Client: What surface does this minibinder cover? Its target comes from a Bacteroidales protein-tyrosine kinase.

The target sequence is MTTREPISIENGRVEIHAPENRVWLTRHQIADLFGVFVPAVGSNIRSILKSGILREERVYRRERNRDGGIVELYSLEMIAALAFRLKSGNAEAFRRWLVRRATTTAVVWQLPGMNTILN

The 76-residue starting binder is NSGLTPEEIREQDRLIEDVTKAVLDFFDAVEALEPLGSGEDGRTPEEIAAAVEDQQRAYEALLRAMERFDRAVYNQ

Backbone model:
Amino acid sequence: MTTREPISIENGRVEIHAPENRVWLTRHQIADLFGVFVPAVGSNIRSILKSGILREERVYRRERNRDGGIVELYSLEMIAALAFRLKSGNAEAFRRWLVRRATTTAVVWQLPGMNTILN
Amino acid sequence: NSGLTPEEIREQDRLIEDVTKAVLDFFDAVEALEPLGSGEDGRTPEEIAAAVEDQQRAYEALLRAMERFDRAVYNQ
């Protein structure tokens, strides 16, 4: 078992190691994921929340760690929004992964036995 | 990015908001189809057809928003 992180980007490929609704990362983990500085992540999170395009209660949570300290966590939805604001090769890879994921999902409705309604 | 006018920066911000919303709308549309994929769907054929059409419309909107974003980012 070579990874403990719920999501990683290696060689331009996005890998998910947990269910997508269970991907929650700190600012430092997001900075490591995208290969950018933590202050850039923080400033963009603030801008995204100020814009109102994401509901804070859906994309932000606070959890108590075993030291009694508070850990701030951000959902995959916030991570996806950040990918469009951050400038890095990993952010670009994440955006491409989003398109491939959407395309794969659209194809599923054409599988045998689905009895889908065509366009 | 250095070299962008204030107007170009505002347009880039609008594109980022549009593509982000398109991604979220697509995720919502996919989630609405989850009962169909699991076999636990109790909706009428008309309701299922509407949800399938919504997913296709959201997918197409996502692709258009990504194209506009890519043009703005990579053609500067």
């Amino acid at each position: 078992m070579t990874t403990r992180e719920p999501i990683s980007i290696e060689n331009g490929r996005v890998e998910i190691h947990a269910p997508e609704n269970r991907v929650w990362l700190t600012r430092h983990q997001i900075a490591d994921l995208f290969g950018v500085f933590v202050p850039a992540v923080g400033s963009n999170i603030r801008s995204i929340l100020k814009s109102g395009i994401l509901r804070e209660e859906r994309v932000y949570r606070r959890e108590r760690n075993r030291d009694g300290g508070i850990v701030e966590l951000y959902s995959l939805e916030m991570i996806a929004a950040l990918a469009f604001r951050l400038k890095s090769g990993n952010a670009e890879a994440f955006r491409r992964w989003l398109v491939r994921r959407a395309t794969t999902t659209a194809v599923v409705w054409q599988l045998p036995g689905m009895n889908t309604i065509l366009n | 990015n250095s070299g962008l006018t204030p107007e170009e920066i505002r347009e880039q911000d609008r594109l980022i908001e549009d593509v982000t919303k398109a991604v979220l709308d697509f995720f919502d549309a996919v989630e609405a189809l989850e009962p169909l994929g699991s076999g636990e769907d109790g909706r009428t054929p008309e309701e299922i057809a509407a949800a399938v059409e919504d997913q296709q419309r959201a997918y197409e909107a996502l692709l258009r928003a990504m194209e506009r974003f890519d043009r703005a980012v990579y053609n500067q």

Consultant: Its two helices lie across a largely nonpolar patch of target helices and loops, interspersed with charged side chains. Nothing here rests on measurement: structures and outcomes are all predicted.

Client: Assess whether leucine in place of the binder's Gln55 damages binding.

Consultant: It doesn't; predicted binding improves greatly. Gln55, in the second helix, only grazes target Thr105, Ala106 and Trp109, whereas leucine settles against Trp109. A nonpolar side chain probably suits that indole ring better than an amide does. This mutant becomes the parent, the best design so far, on which new substitutions are made and judged.

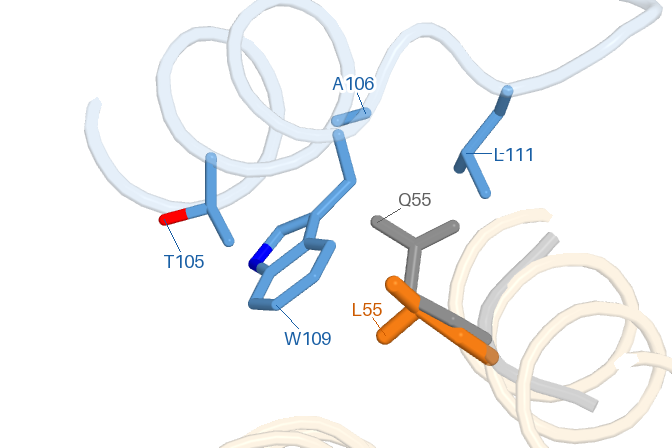
Leucine (orange) in place of binder Gln55 (gray), with target Thr105, Ala106 and Trp109 in blue. These views use one predicted model apiece and draw its polar contacts as dashes; only those that persist from model to model count as bonds in the text.

Client: Can you tell me whether valine in place of Phe27 improves or worsens binding?

Consultant: It worsens predicted binding severely. The parent's ring, on the first helix, rests against target Glu77. The mutant cannot be placed reliably on the target, so its contacts are unknown, though valine may be too short to fill the space. The parent stays.

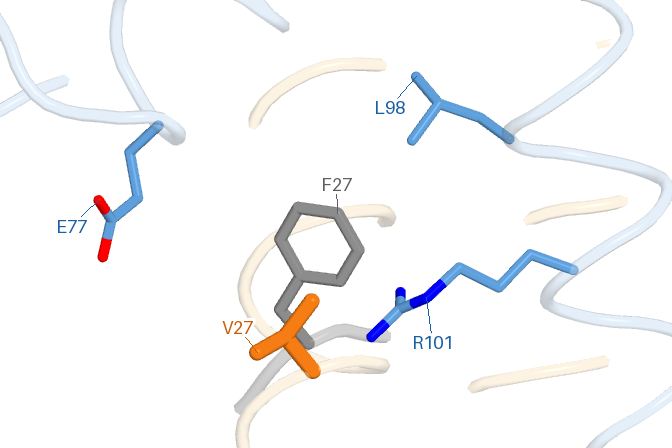
Valine in place of binder Phe27, with target Glu77, Leu98 and Arg101.

Client: Is binding preserved, improved or reduced with arginine in place of Ala49 and histidine in place of Gln56?

Consultant: Improved, in the prediction. Ala49 has no lasting contact, while arginine reaches target Leu111. Gln56 only brushes that leucine; histidine lies against target Ala106 and Met114 and hydrogen-bonds to the backbone of Ala106 and Trp109. Binder Val52 also gains target Trp109 and Leu111, and binder Leu55 gains target Thr105. The second helix seems to hold this loop more fully, though neither substitution can be credited alone. Both carry forward.

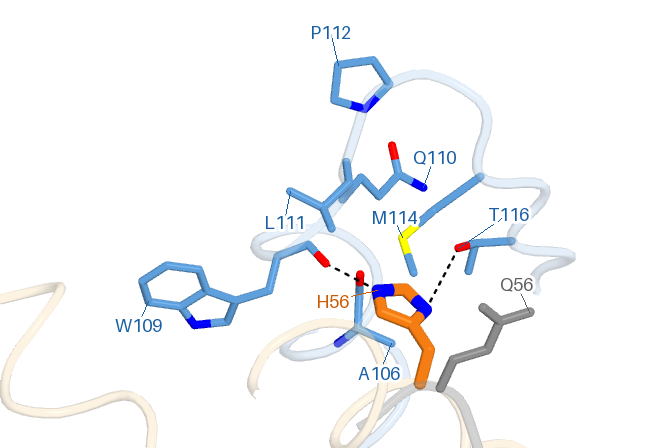
Histidine in place of binder Gln56, with target Ala106, Trp109, Leu111 and Met114.

Client: Do leucine in place of Val23 and tyrosine in place of Leu55 make the association less stable?

Consultant: Yes, it is predicted to be far less stable. In the parent, Val23 meets target Phe84 and Leu98, and Leu55 meets target Thr105 and Trp109. Either larger replacement might crowd the interface, but there is no trustworthy model of the mutant complex to show it. Neither is kept.

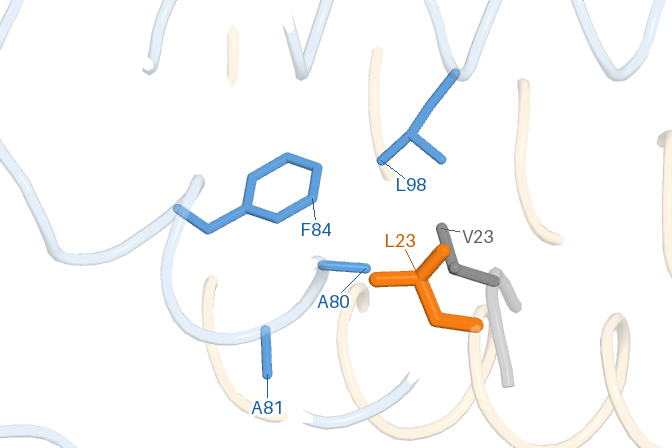
Leucine in place of binder Val23, with target Ala80, Phe84 and Leu98.

Client: Characterise the effect of phenylalanine in place of Ile16 and methionine in place of Phe27.

Consultant: Neutral: predicted binding is about the same, and the parent stays. Position 16 keeps target Phe84 and Arg85. Methionine keeps target Glu77 and trades Ala80 and Leu98 for Leu76. Given the valine result, position 27 may need nonpolar reach more than an aromatic ring.

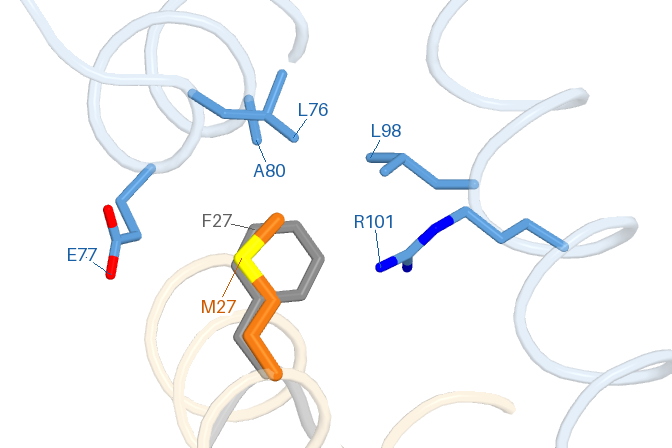
Methionine in place of binder Phe27, with target Leu76, Glu77, Ala80 and Leu98.

Client: Classify the effect of alanine in place of Glu46 on affinity: enhancing, neutral or detrimental?

Consultant: Neutral, as computed. Neither side chain at this second-helix position touches the target consistently. Binder His56 picks up target Gln110 without evident benefit, and the substitution is not kept.

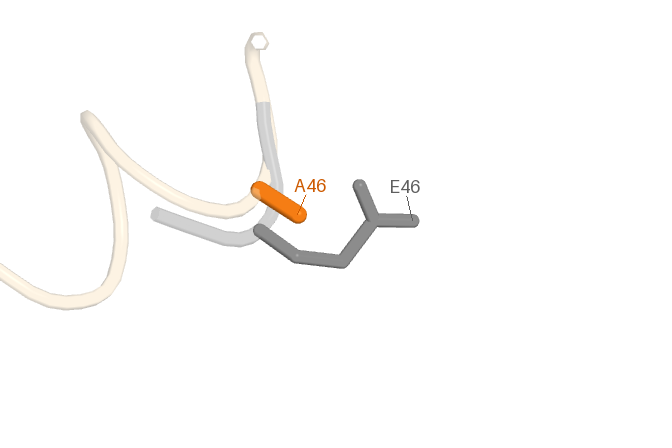
Alanine in place of binder Glu46, with no target residue near enough to draw.

Client: Assess whether glutamine in place of Glu17 and alanine in place of Leu24 damage binding.

Consultant: They don't; predicted binding improves. Glu17 skims target Ile53 and Arg85, while glutamine sits against Ile53. Leu24 presses on target Ile53, Leu54 and Glu77, which alanine hardly reaches. Nearby, binder Asp28 gains a salt bridge to target Arg55, and binder Thr20 and Lys21 gain target Leu54 and Ile53 respectively, although some contacts go, including binder Val23 with target Phe84. Together the substitutions may let the first helix settle toward this loop. Both enter the parent.

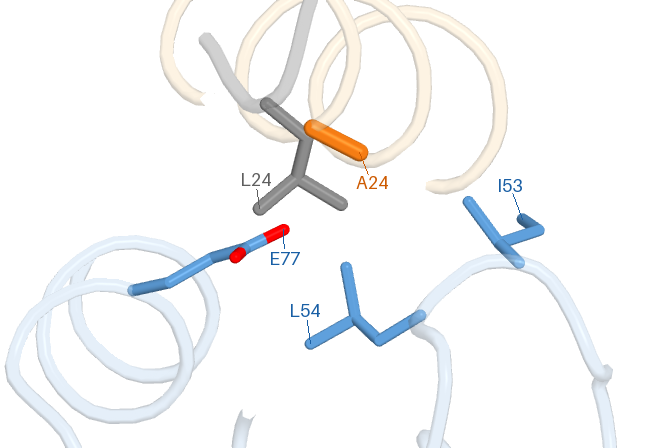
Alanine in place of binder Leu24, with target Ile53, Leu54 and Glu77.

Client: Does tryptophan in place of Ile16 improve or worsen binding?

Consultant: It worsens predicted binding. Isoleucine leans on target Arg85; tryptophan adds target Ile48, Ser51 and Phe84, but binder Phe69 loses target Arg95. The bulky ring may disturb neighbouring packing, so touching more of the target need not help. Isoleucine stays.

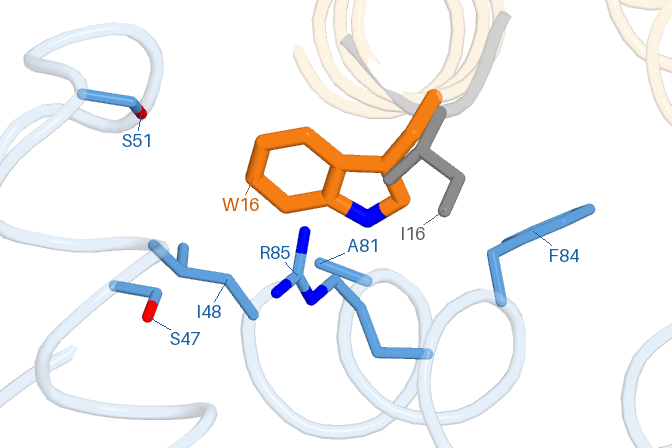
Tryptophan in place of binder Ile16, with target Ile48, Ser51, Phe84 and Arg85.

Client: Is binding preserved, improved or reduced with arginine in place of Lys21 and valine in place of Tyr59?

Consultant: Preserved, by prediction. Position 21 keeps its charge and its contact with target Ile53. Valine retains target Ala102 and Ala106 and adds Ile117, but loses tyrosine's packing and hydrogen bond with target Thr103. Binder Leu62 and Leu63 gain target Leu98 and Val99, perhaps compensating. The parent is unchanged.

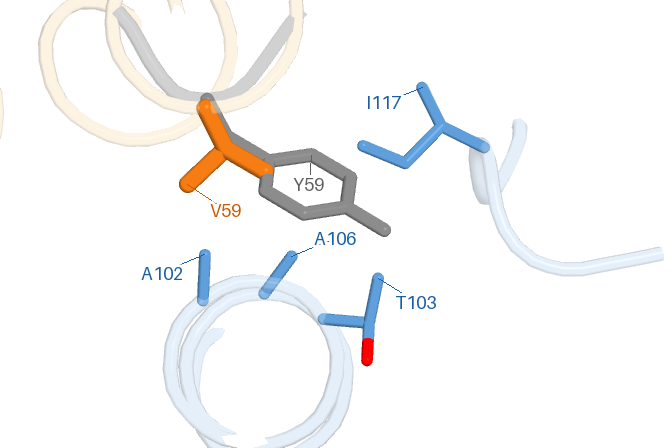
Valine in place of binder Tyr59, with target Ala102, Thr103, Ala106 and Ile117.

Client: Do glutamate in place of Asp28 and valine in place of Ile48 make the association less stable?

Consultant: No, modelled stability is about the same. Asp28 forms salt bridges with target Arg55 and Arg58 but sits near the like charge of target Glu77. Glutamate keeps only the Arg55 bridge, so lost attraction and relieved repulsion may cancel. Binder position 48 makes no steady contact either way. Neither is adopted.

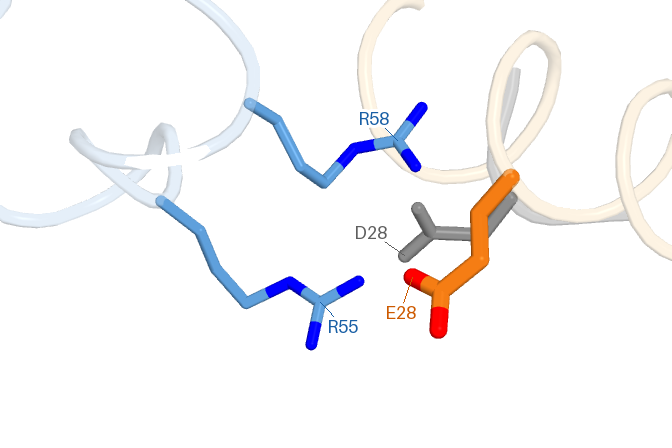
Glutamate in place of binder Asp28, with target Arg55 and Arg58.

Client: Characterise the effect of leucine in place of Ala24 and isoleucine in place of Phe26.

Consultant: Strongly unfavourable: predicted binding suffers, and the parent stays. Leucine restores firmer contact with target Leu54 and Glu77, while binder Asp28 loses its bridge to target Arg55. Phe26 spans target Ala102 and Thr105; isoleucine reaches only Ala102. Added bulk at 24, the missing ring at 26, or both could be responsible.

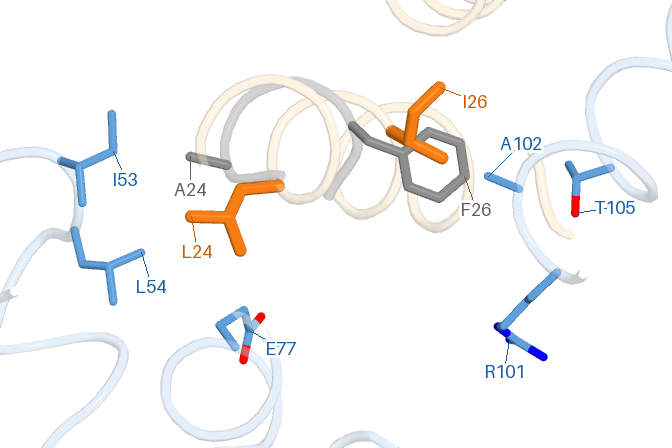
Leucine in place of binder Ala24 and isoleucine in place of Phe26, with target Leu54, Glu77, Ala102 and Thr105.

Client: How would you classify aspartate in place of Glu31 together with valine in place of Tyr59?

Consultant: Neutral for predicted affinity. The shorter acid preserves the salt bridge to target Arg58. Valine again exchanges target Thr103 for Ile117, suggesting that tyrosine's hydrogen bond is dispensable. Neither carries forward.

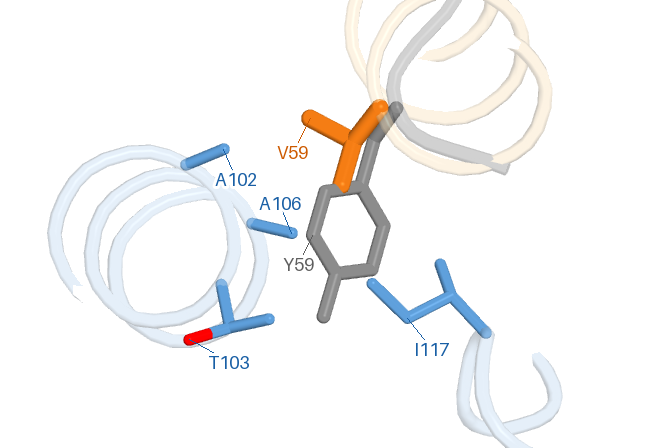
Valine in place of binder Tyr59, beside target Ala102, Thr103, Ala106 and Ile117.

Client: Assess whether isoleucine in place of Val23 and aspartate in place of Glu31 damage binding.

Consultant: They don't; predicted binding holds steady. Isoleucine firms up valine's glancing contacts with target Ala80, Phe84 and Leu98, but binder Phe27 loses Ala80, possibly offsetting the gain. Aspartate still pairs with target Arg58. The parent stands.

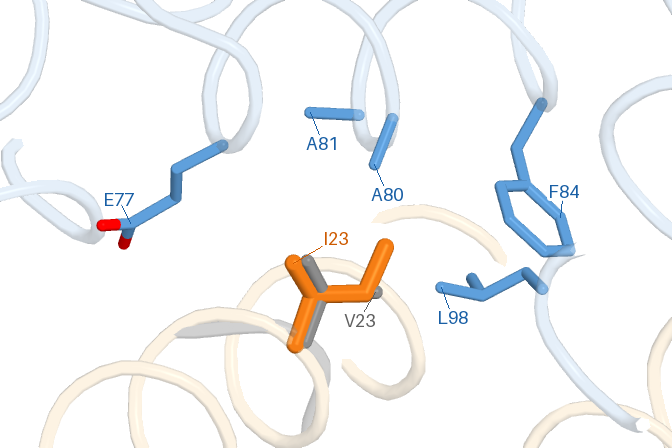
Isoleucine in place of binder Val23, with target Ala80, Phe84 and Leu98.

Client: Can you tell me whether methionine in place of Phe26 and valine in place of Leu55 improve or worsen binding?

Consultant: They worsen predicted binding greatly. Methionine keeps target Ala102 but swaps Thr105 for Leu98, and valine meets target Ala106 instead of Thr105 and Trp109. The binder shifts: its Arg49 and Val52 leave target Leu111, and its His56 loses the hydrogen bond to target Trp109. A loosened hold on that loop is a likely cause, though the blame cannot be divided. Both are dropped.

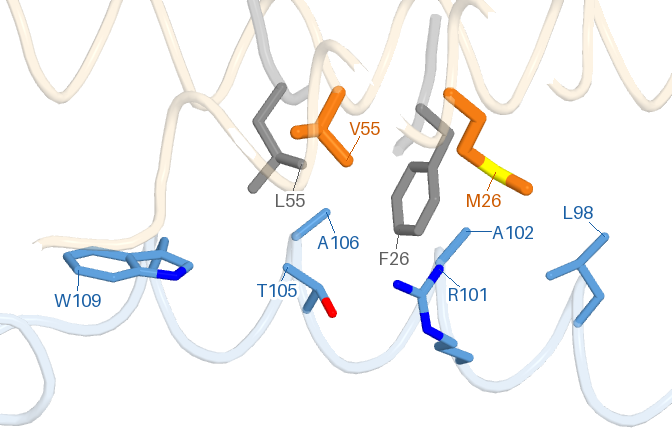
Methionine in place of binder Phe26 and valine in place of Leu55, with target Leu98, Ala102, Thr105, Ala106 and Trp109.

Client: Is binding preserved, improved or reduced with phenylalanine in place of Val19 and tryptophan in place of Glu53?

Consultant: Reduced, as modelled. Position 19 contacts target Phe84 either way, and tryptophan lies against target Leu111 and Met114, which glutamate only skirts. These contacts don't explain the decline. The parent stays.

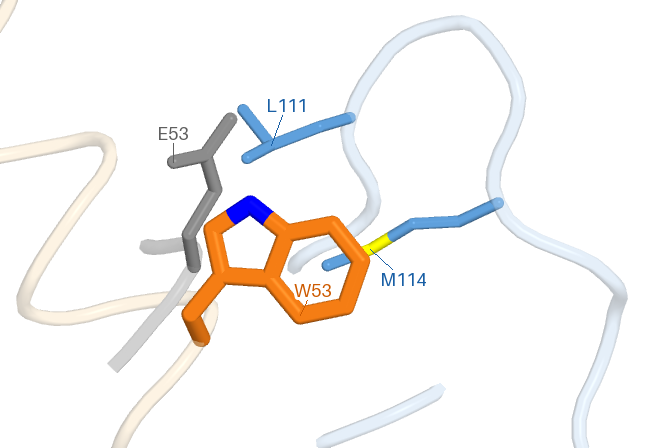
Tryptophan in place of binder Glu53, with target Leu111 and Met114.

Client: Do isoleucine in place of Thr20 and arginine in place of Glu53 destabilise the association?

Consultant: No, predicted stability hardly changes. Isoleucine keeps target Leu54 and exchanges Ile53 for Ile48, Ala81 and Arg85. Arginine, like glutamate, scarcely meets target Leu111 and Met114, which may be why reversing the charge is tolerated. Neither is kept.

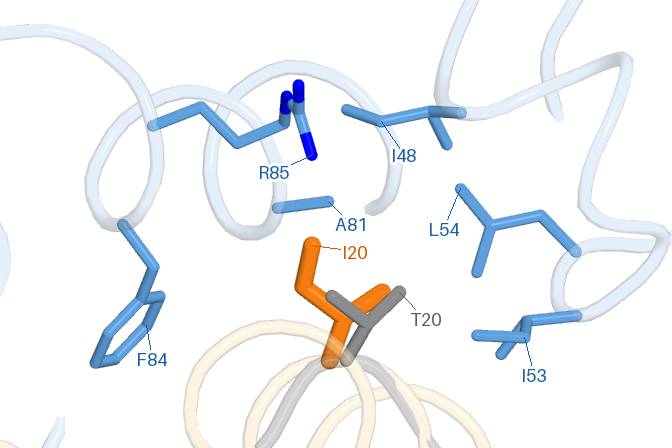
Isoleucine in place of binder Thr20, with target Ile48, Ile53, Leu54, Ala81 and Arg85.

Client: Characterise the effect of proline in place of Leu55.

Consultant: Very unfavourable: predicted binding falls sharply. Proline loses target Thr105 and only grazes Trp109. Binder Arg49 and Val52 lose target Leu111, and binder His56 no longer nestles against target Ala106. Proline lacks both leucine's reach and a backbone amide hydrogen, so it may distort the helix as well as leave a gap. Leucine stays.

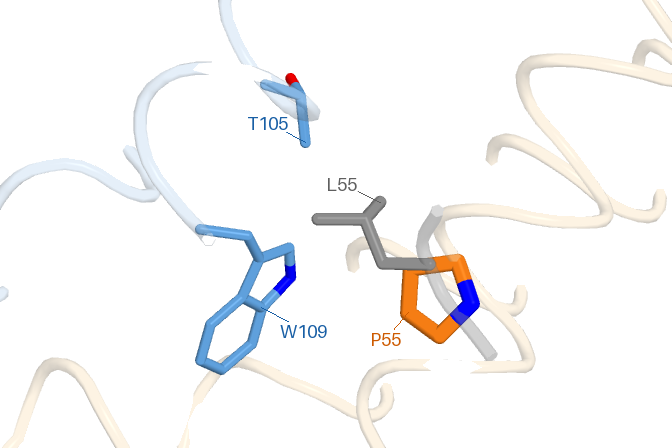
Proline in place of binder Leu55, with target Thr105 and Trp109.

Client: Classify valine in place of Phe26 with phenylalanine in place of Leu33: enhancing, neutral or detrimental?

Consultant: Highly detrimental to predicted affinity. Valine gives up target Ala102 and Thr105 for a faint touch on Arg101. Position 33 still meets target Trp109, but binder Leu55 loses it, and binder Arg49 and Val52 lose target Leu111. A cavity at 26 or crowding at 33 could unseat the second helix. Neither is adopted.

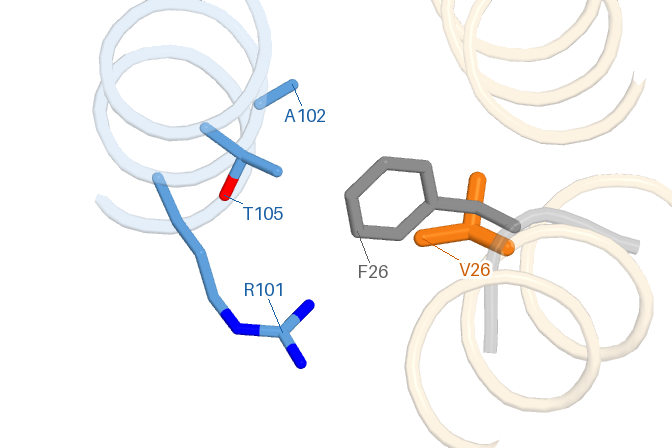
Valine in place of binder Phe26, with target Arg101, Ala102 and Thr105.

Client: Assess whether alanine in place of Glu46 damages binding in the present parent.

Consultant: It doesn't; predicted binding is stable. Again neither side chain engages the target. Binder Arg49 loses target Leu111 at no clear cost, suggesting that this contact alone matters little. The parent stays.

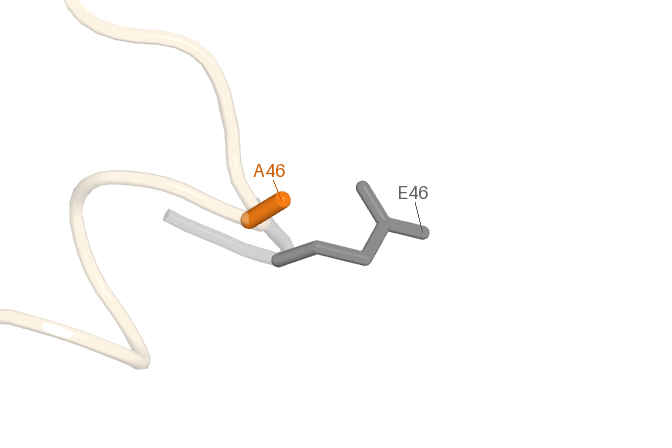
Alanine in place of binder Glu46, with no target residue close enough to show.

Client: Which design is best overall?

Consultant: The current parent, which carries Gln17, Ala24, Arg49, Leu55 and His56. It is predicted to bind far better than the starting design, with a confidently modelled interface.

Its sequence is NSGLTPEEIREQDRLIQDVTKAVADFFDAVEALEPLGSGEDGRTPEEIRAAVEDLHRAYEALLRAMERFDRAVYNQ

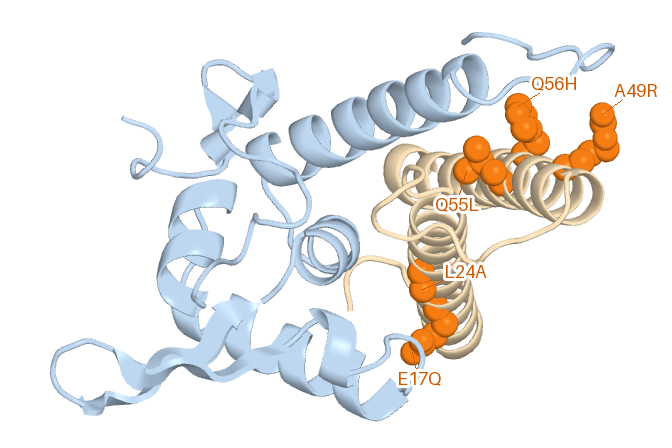
The whole final complex, with the target pale blue, the binder pale orange and side chains that differ from the start as orange spheres.

Client: What does this target want from a binder?

Consultant: The predictions favour a close fit around target Thr105, Trp109 and Leu111. The clearest preference is leucine at binder position 55. Histidine at 56, which hydrogen-bonds to the target backbone, is favoured in combination with arginine at 49.

On the binder's first helix, they favour phenylalanine at 26, although its replacements all come with a second substitution, and a large nonpolar side chain at 27. Alanine at 24 does well paired with glutamine at 17, and acids at 28 and 31 complement target Arg55 and Arg58. Binder Met66 and Phe69 cover target Phe84 and Arg95 but are untested, while binder position 59 accepts tyrosine or valine.

In the binder, the predictions argue against proline at 55, valine at 27 and tryptophan at 16. With less certainty, because the substitutions are paired, they also discourage valine or tyrosine at 55 and added aromatic bulk at 19, 33 or 53.